Scientist: An aspartate lies beside a hydrophobic patch on our target, a DUF86 domain-containing protein, and hydrogen-bonds to the backbone of a nanobody's CDR3 loop.

The target sequence is: MTRDAAVLLDDILESIEKIEEYARGANERDFKSDGLMQDAILRRLELIGEAVKSIPEKTRSENPRVPWREIAGLRDVLIHAYFGVEPERVWKVVKRDLPALKREATRLRDSLKKR

The starting nanobody, our binder, is: EVQLVESGGGLVQPGGSLRLSCAASGRTFDIYSMAWYRQAPGKGRELVAGIRISGSTKYADSVKGRFTISRDNAKNTLYLQMNSLRPEDTAVYYCAAGEMIFGSADGFPAEDMDYWGQGTLVTVSS

Colleague: The structures and binding effects here are all computed predictions, with no experimental measurement behind them. Numbering runs sequentially along each chain rather than following an antibody scheme.

Scientist: Binder D114, in CDR3, forms a salt bridge with target R96. Is the D114F variant better, worse, or the same as the starting design for binding?

Colleague: Worse, by prediction. No reliable pose emerges, but phenylalanine cannot form a salt bridge, which may explain the loss.

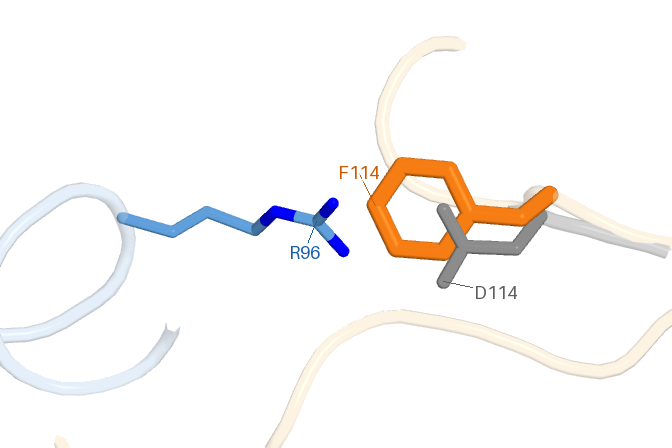
D114F laid onto the earlier design's pose, with the old side chain gray, the new one orange and target R96 blue. Throughout, dashed lines are the polar contacts of just the one model drawn; the discussion ignores those that don't recur across predictions.

Scientist: How does D114E, which keeps the charge facing target R96, change affinity?

Colleague: It probably lowers it, according to the prediction. The bound geometry is uncertain, but charge alone seems insufficient, and aspartate's shorter reach may matter too. The starting design remains the current lead.

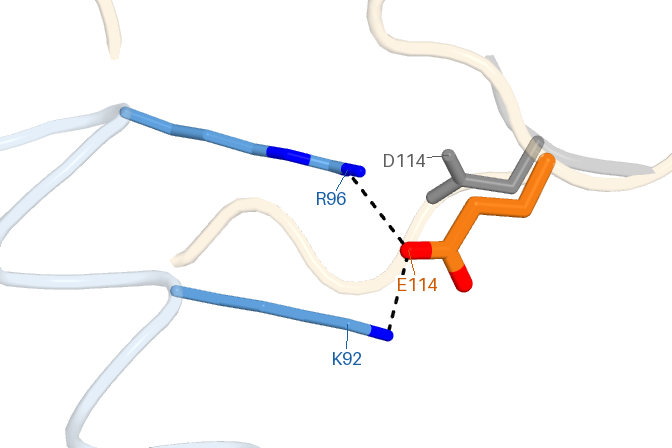
Close-up of D114E with target K92 and R96.

Scientist: In CDR2, binder R52 rests against target E70. Does R52Y sacrifice binding strength?

Colleague: No, predicted strength is about preserved. The variant cannot be placed with confidence, so contacts don't explain why tyrosine is tolerated. With no gain, R52 stays.

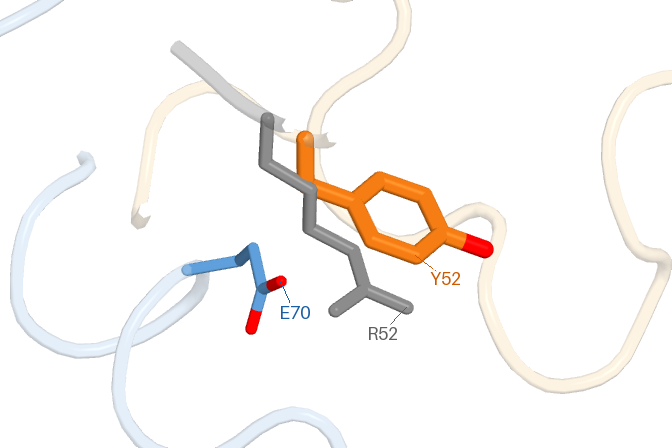
Close-up of R52Y with target E70.

Scientist: Binder S56, also in CDR2, hydrogen-bonds to target E70. Suppose someone swapped in S56D. Would that be an upgrade for binding?

Colleague: Yes, a predicted upgrade, and it becomes the current lead. The aspartate forms a salt bridge with target R69, which presumably outweighs repulsion from nearby E70. Elsewhere, binder I31 gains packing against target V77, and target E70 trades packing with binder S54 for packing with binder I101.

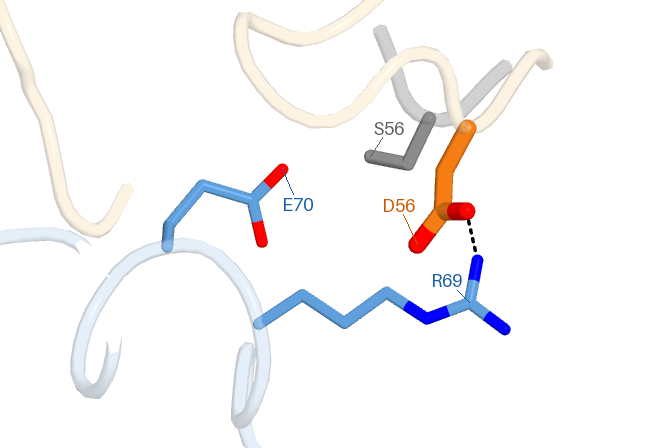
Close-up of S56D with target R69 and E70.

Scientist: Binder F102, in CDR3, nestles among target P67, I71, L74, D97 and L101, with a backbone hydrogen bond to D97. Is F102E deleterious to binding?

Colleague: Yes, severely so in the prediction. There is no dependable pose, but burying a negative charge in a largely hydrophobic pocket, next to target D97, is likely to be costly.

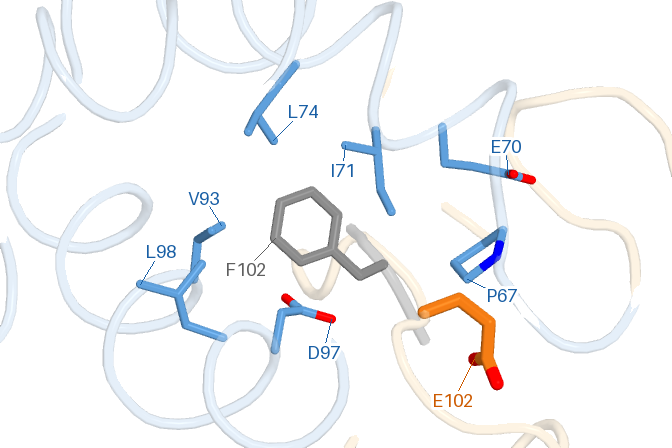
Close-up of F102E with target P67, E70, I71, L74, V93, D97 and L98.

Scientist: Binder D56 now pairs with target R69, close to E70. Would D56W disrupt binding?

Colleague: Yes, modelled binding weakens. Tryptophan lies against target P64 and R65 instead, and the salt bridge is gone. Binder I31 and I53 both lose target V77, and I31 loses its backbone hydrogen bond to target R89. The bulky ring seems to unsettle contacts well beyond its own position.

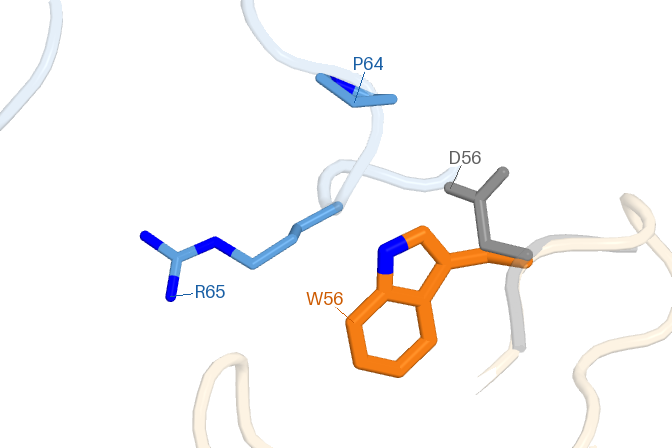
D56W with target P64 and R65, the old binder laid onto the new pose.

Scientist: Binder E99, in CDR3, lies against target R89 and K92, with a backbone hydrogen bond to R89 and a salt bridge to K92. Is E99I better, worse, or the same as the current lead?

Colleague: Worse, as computed. Its placement is unresolved, but a nonpolar isoleucine offers those basic residues no opposite charge, which is the likely cost.

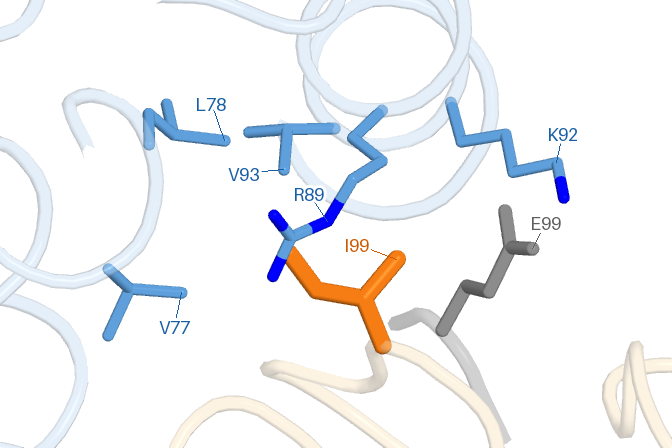
Close-up of E99I with target V77, L78, R89, K92 and V93.

Scientist: Further along CDR3, binder D112 makes a backbone hydrogen bond to target R96. How does D112P change affinity?

Colleague: Predicted affinity is about unchanged. Proline only grazes R96, while binder R52 gains contact with target P67 and binder I101 loses target L74. These changes may cancel, or the hydrogen bond may contribute little. The mutation is not kept.

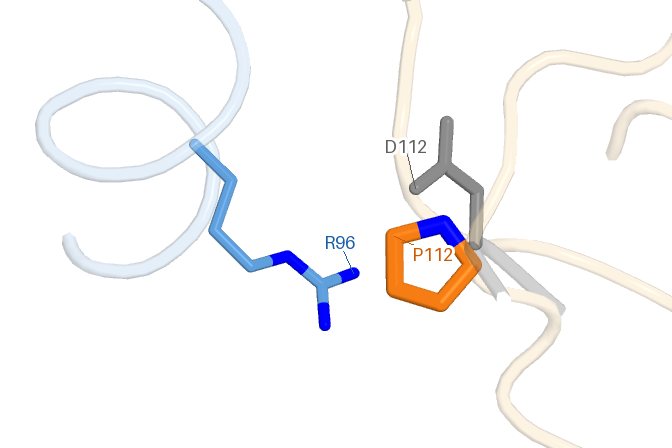
Close-up of D112P with target R96.

Scientist: Back to binder F102, in its pocket between target P67, I71, L74, D97 and L101. Does F102D sacrifice binding strength?

Colleague: Yes, a great deal of predicted strength is sacrificed. As with glutamate, no trustworthy pose results. Aspartate would fill less of the pocket and have to shed its surrounding water to enter, so both acids probably suffer for similar reasons.

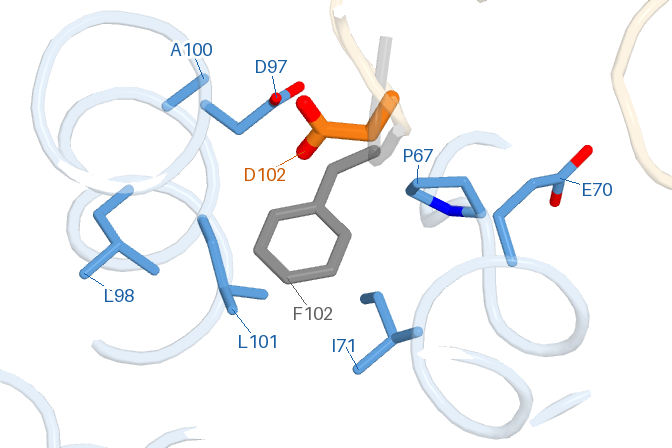
Close-up of F102D with target P67, E70, I71, D97, L98, A100 and L101.

Scientist: Binder R27, in CDR1, forms a salt bridge with target E86 in the starting design but has no consistent partner in the current lead. Would swapping in R27F be an upgrade?

Colleague: No, a large predicted downgrade, with no clear bound arrangement. The current lead's contacts don't explain it. An intermittent attraction to target E86 or an effect on loop shape is possible, but both are guesses.

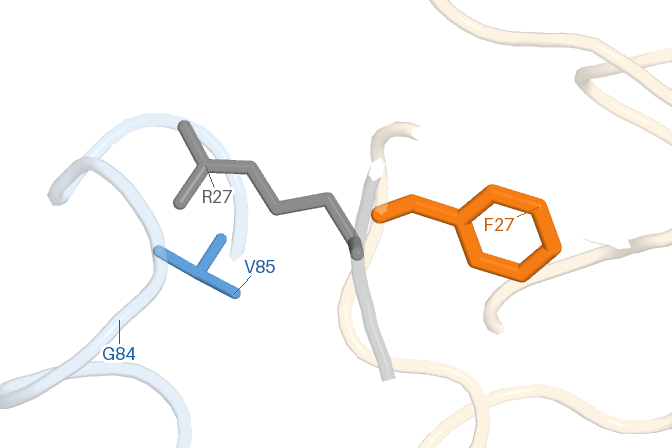
R27F laid onto the earlier design's pose, with target G84 and V85.

Scientist: E99K reverses the binder's charge where it meets target R89 and K92. Is that deleterious to binding?

Colleague: Yes, it is predicted to be strongly deleterious. The pose is uncertain, but the pattern suggests electrostatics: removing the negative charge with isoleucine hurts, and putting a positive one beside those basic residues hurts more.

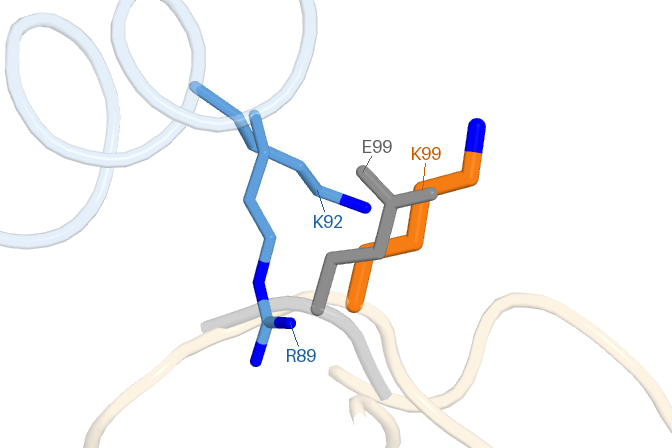
Close-up of E99K with target R89 and K92.

Scientist: Would F102M, replacing the binder ring that touches target P67, I71, L74, D97 and L101, disrupt binding?

Colleague: No, it enhances predicted binding, and joins S56D in the current lead. Methionine keeps the backbone hydrogen bond to target D97 and most of the packing, trading L74 for A100. Binder R52 gains hydrogen bonds to the backbone of target P64 and R65, plus contact with P67. Meanwhile, binder I53 and I101 lose target V77, and I101 also loses target V93. A flexible, nonpolar chain may fit this pocket better than a rigid ring, without the burial cost of an acid.

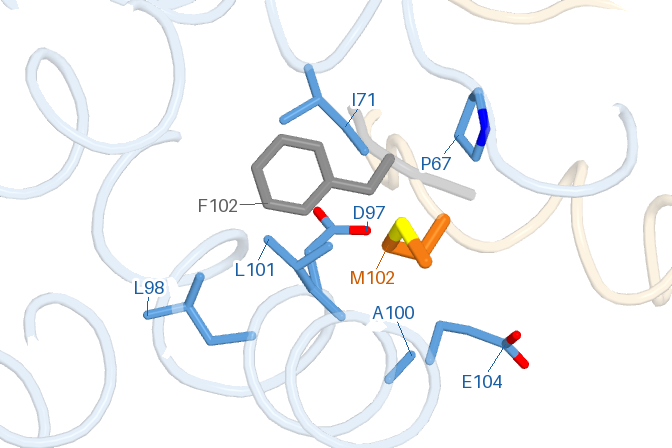
Close-up of F102M with target P67, I71, D97, L98, A100, L101 and E104.

Scientist: Binder S54, in CDR2, touches target R69 and hydrogen-bonds to E70 through both backbone and side chain. Is S54T better, worse, or the same as the current lead?

Colleague: Worse, the prediction says. Threonine sits against target P67 instead. Binder F29 and Y32 pick up target H80 and E70, respectively, but binder I31 loses its bond to target R89, and binder R52 its bonds to target P64 and R65. Branching so near the backbone may prevent the loop from seating as before.

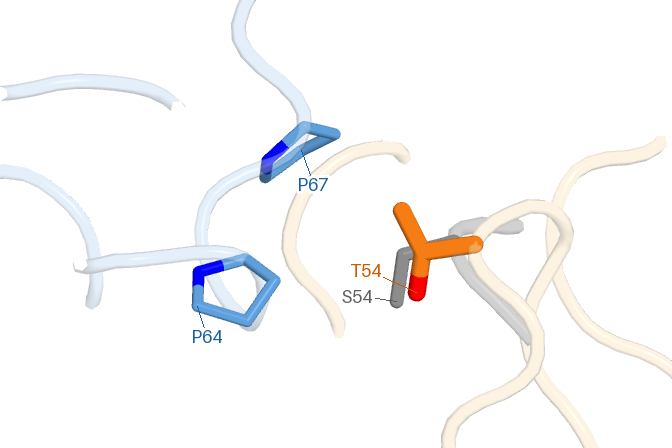
S54T with target P64 and P67, the old binder laid onto the new pose.

Scientist: In CDR1, binder I31 leans on target V77 and makes a backbone hydrogen bond to target R89. How does I31L change affinity?

Colleague: It is expected to leave it about unchanged. Leucine keeps the backbone bond and loses the V77 contact, suggesting that this bit of packing matters little. I31 stays.

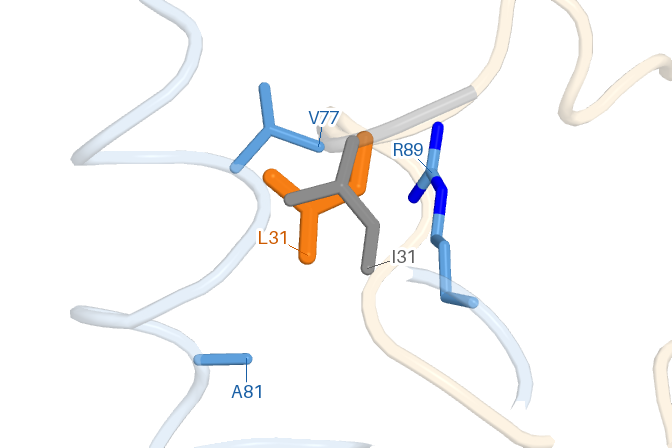
Close-up of I31L with target V77, A81 and R89.

Scientist: Does S54Y, replacing the binder serine beside target R69 and E70, sacrifice binding strength?

Colleague: No, computed strength improves, and the current lead takes on this mutation. Tyrosine lies against both R69 and E70 and makes backbone hydrogen bonds to them, although binder I101 loses contact with target E70. Unlike threonine, tyrosine is unbranched at its first side-chain carbon, so it may add packing surface without crowding the backbone.

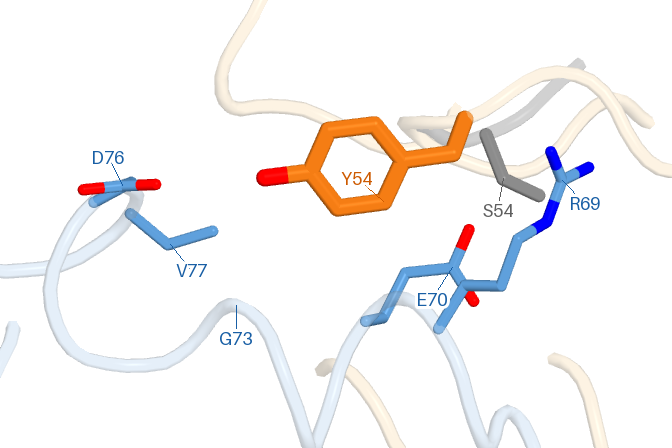
Close-up of S54Y with target R69, E70, G73, D76 and V77.

Scientist: Binder D56 still pairs with target R69 while sitting near the like-charged E70. Suppose someone swapped in D56I. Would that be an upgrade?

Colleague: No, a large downgrade in predicted binding. Isoleucine finds no lasting partner. Binder R52 loses its bonds to target P64 and R65, and binder I53 its backbone bond to target E70, though binder I101 gains packing against target E70 and D97. Together with the serine and tryptophan results, this suggests that the salt bridge helps anchor CDR2.

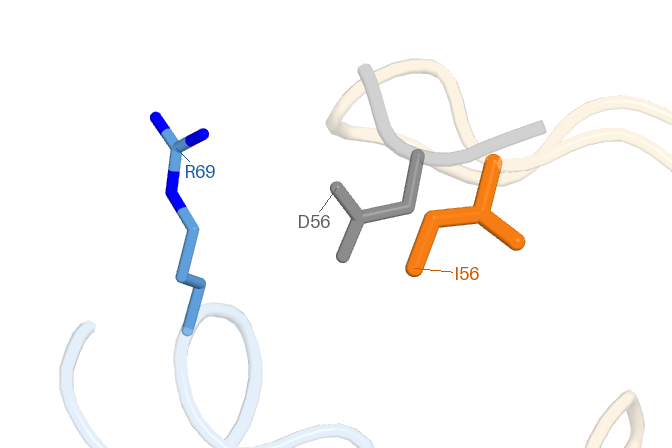
Close-up of D56I with target R69.

Scientist: Binder I53 rests against target E70 and V77, with a backbone hydrogen bond to E70. Is I53S deleterious to binding?

Colleague: Yes, this trial predicts a heavy loss. Serine hardly reaches E70, and the binder shifts. Binder Y54 meets target P67 and binder E99 gains a salt bridge with target R89, but binder R27 comes near that same positive charge. The hydrogen bonds from binder I31 to target R89 and from binder R52 to target P64 and R65 disappear. Isoleucine's nonpolar bulk probably helps hold the binder in position.

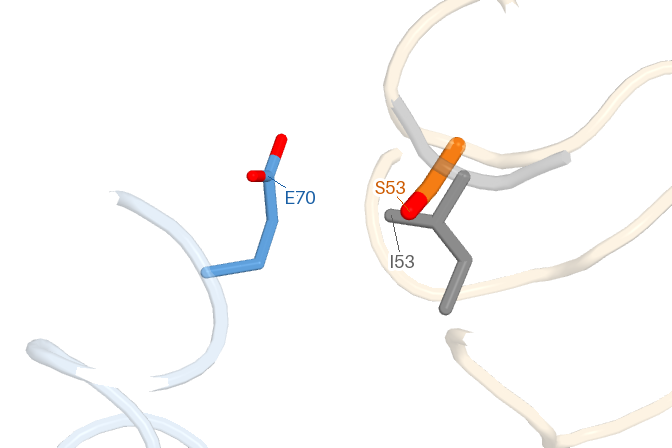
I53S with target E70, the old binder laid onto the new pose.

Scientist: Which design comes out best overall?

Colleague: The one carrying S54Y, S56D and F102M. It is predicted to bind far better than the starting design, with moderate confidence in the modelled interface.

Its sequence is: EVQLVESGGGLVQPGGSLRLSCAASGRTFDIYSMAWYRQAPGKGRELVAGIRIYGDTKYADSVKGRFTISRDNAKNTLYLQMNSLRPEDTAVYYCAAGEMIMGSADGFPAEDMDYWGQGTLVTVSS

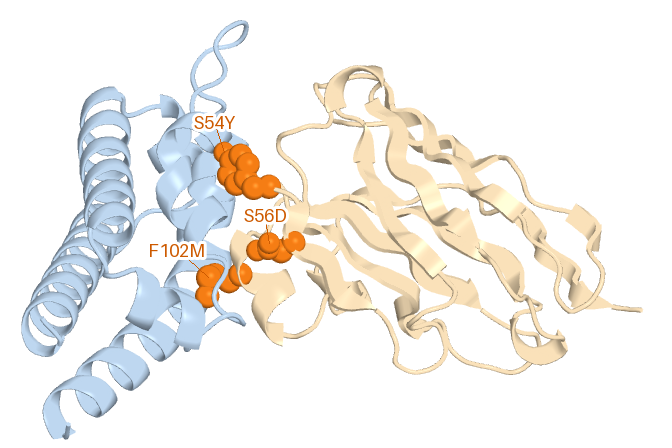
The whole final complex, with the target pale blue, the binder pale orange and the side chains changed by S54Y, S56D and F102M as orange spheres.

Scientist: So what does this target want from a binder?

Colleague: The predictions favor a hydrophobic center with matched charges around it. Binder I101 and M102 cover the nonpolar patch while their backbone bonds to target D97. At binder position 102, methionine does better than phenylalanine, and acids do far worse.

In CDR2, they favor isoleucine's bulk at 53, tyrosine at 54 against target R69 and E70, and aspartate at 56 to pair with R69. In CDR3, they favor glutamate at 99 facing target K92, and aspartate, even over glutamate, at 114 facing target R96. Binder D106 also pairs with target R65, though no trial tests it. Binder R27, which bridges to target E86 in the final model, looks worth keeping.

Binder positions 31, 52 and 112 tolerate the one substitution tried at each, without gain. The predictions argue against phenylalanine at 27, serine at 53, threonine at 54, a buried acid at 102, and nonpolar replacements for the acids at 56, 99 and 114, or a positive charge at 99.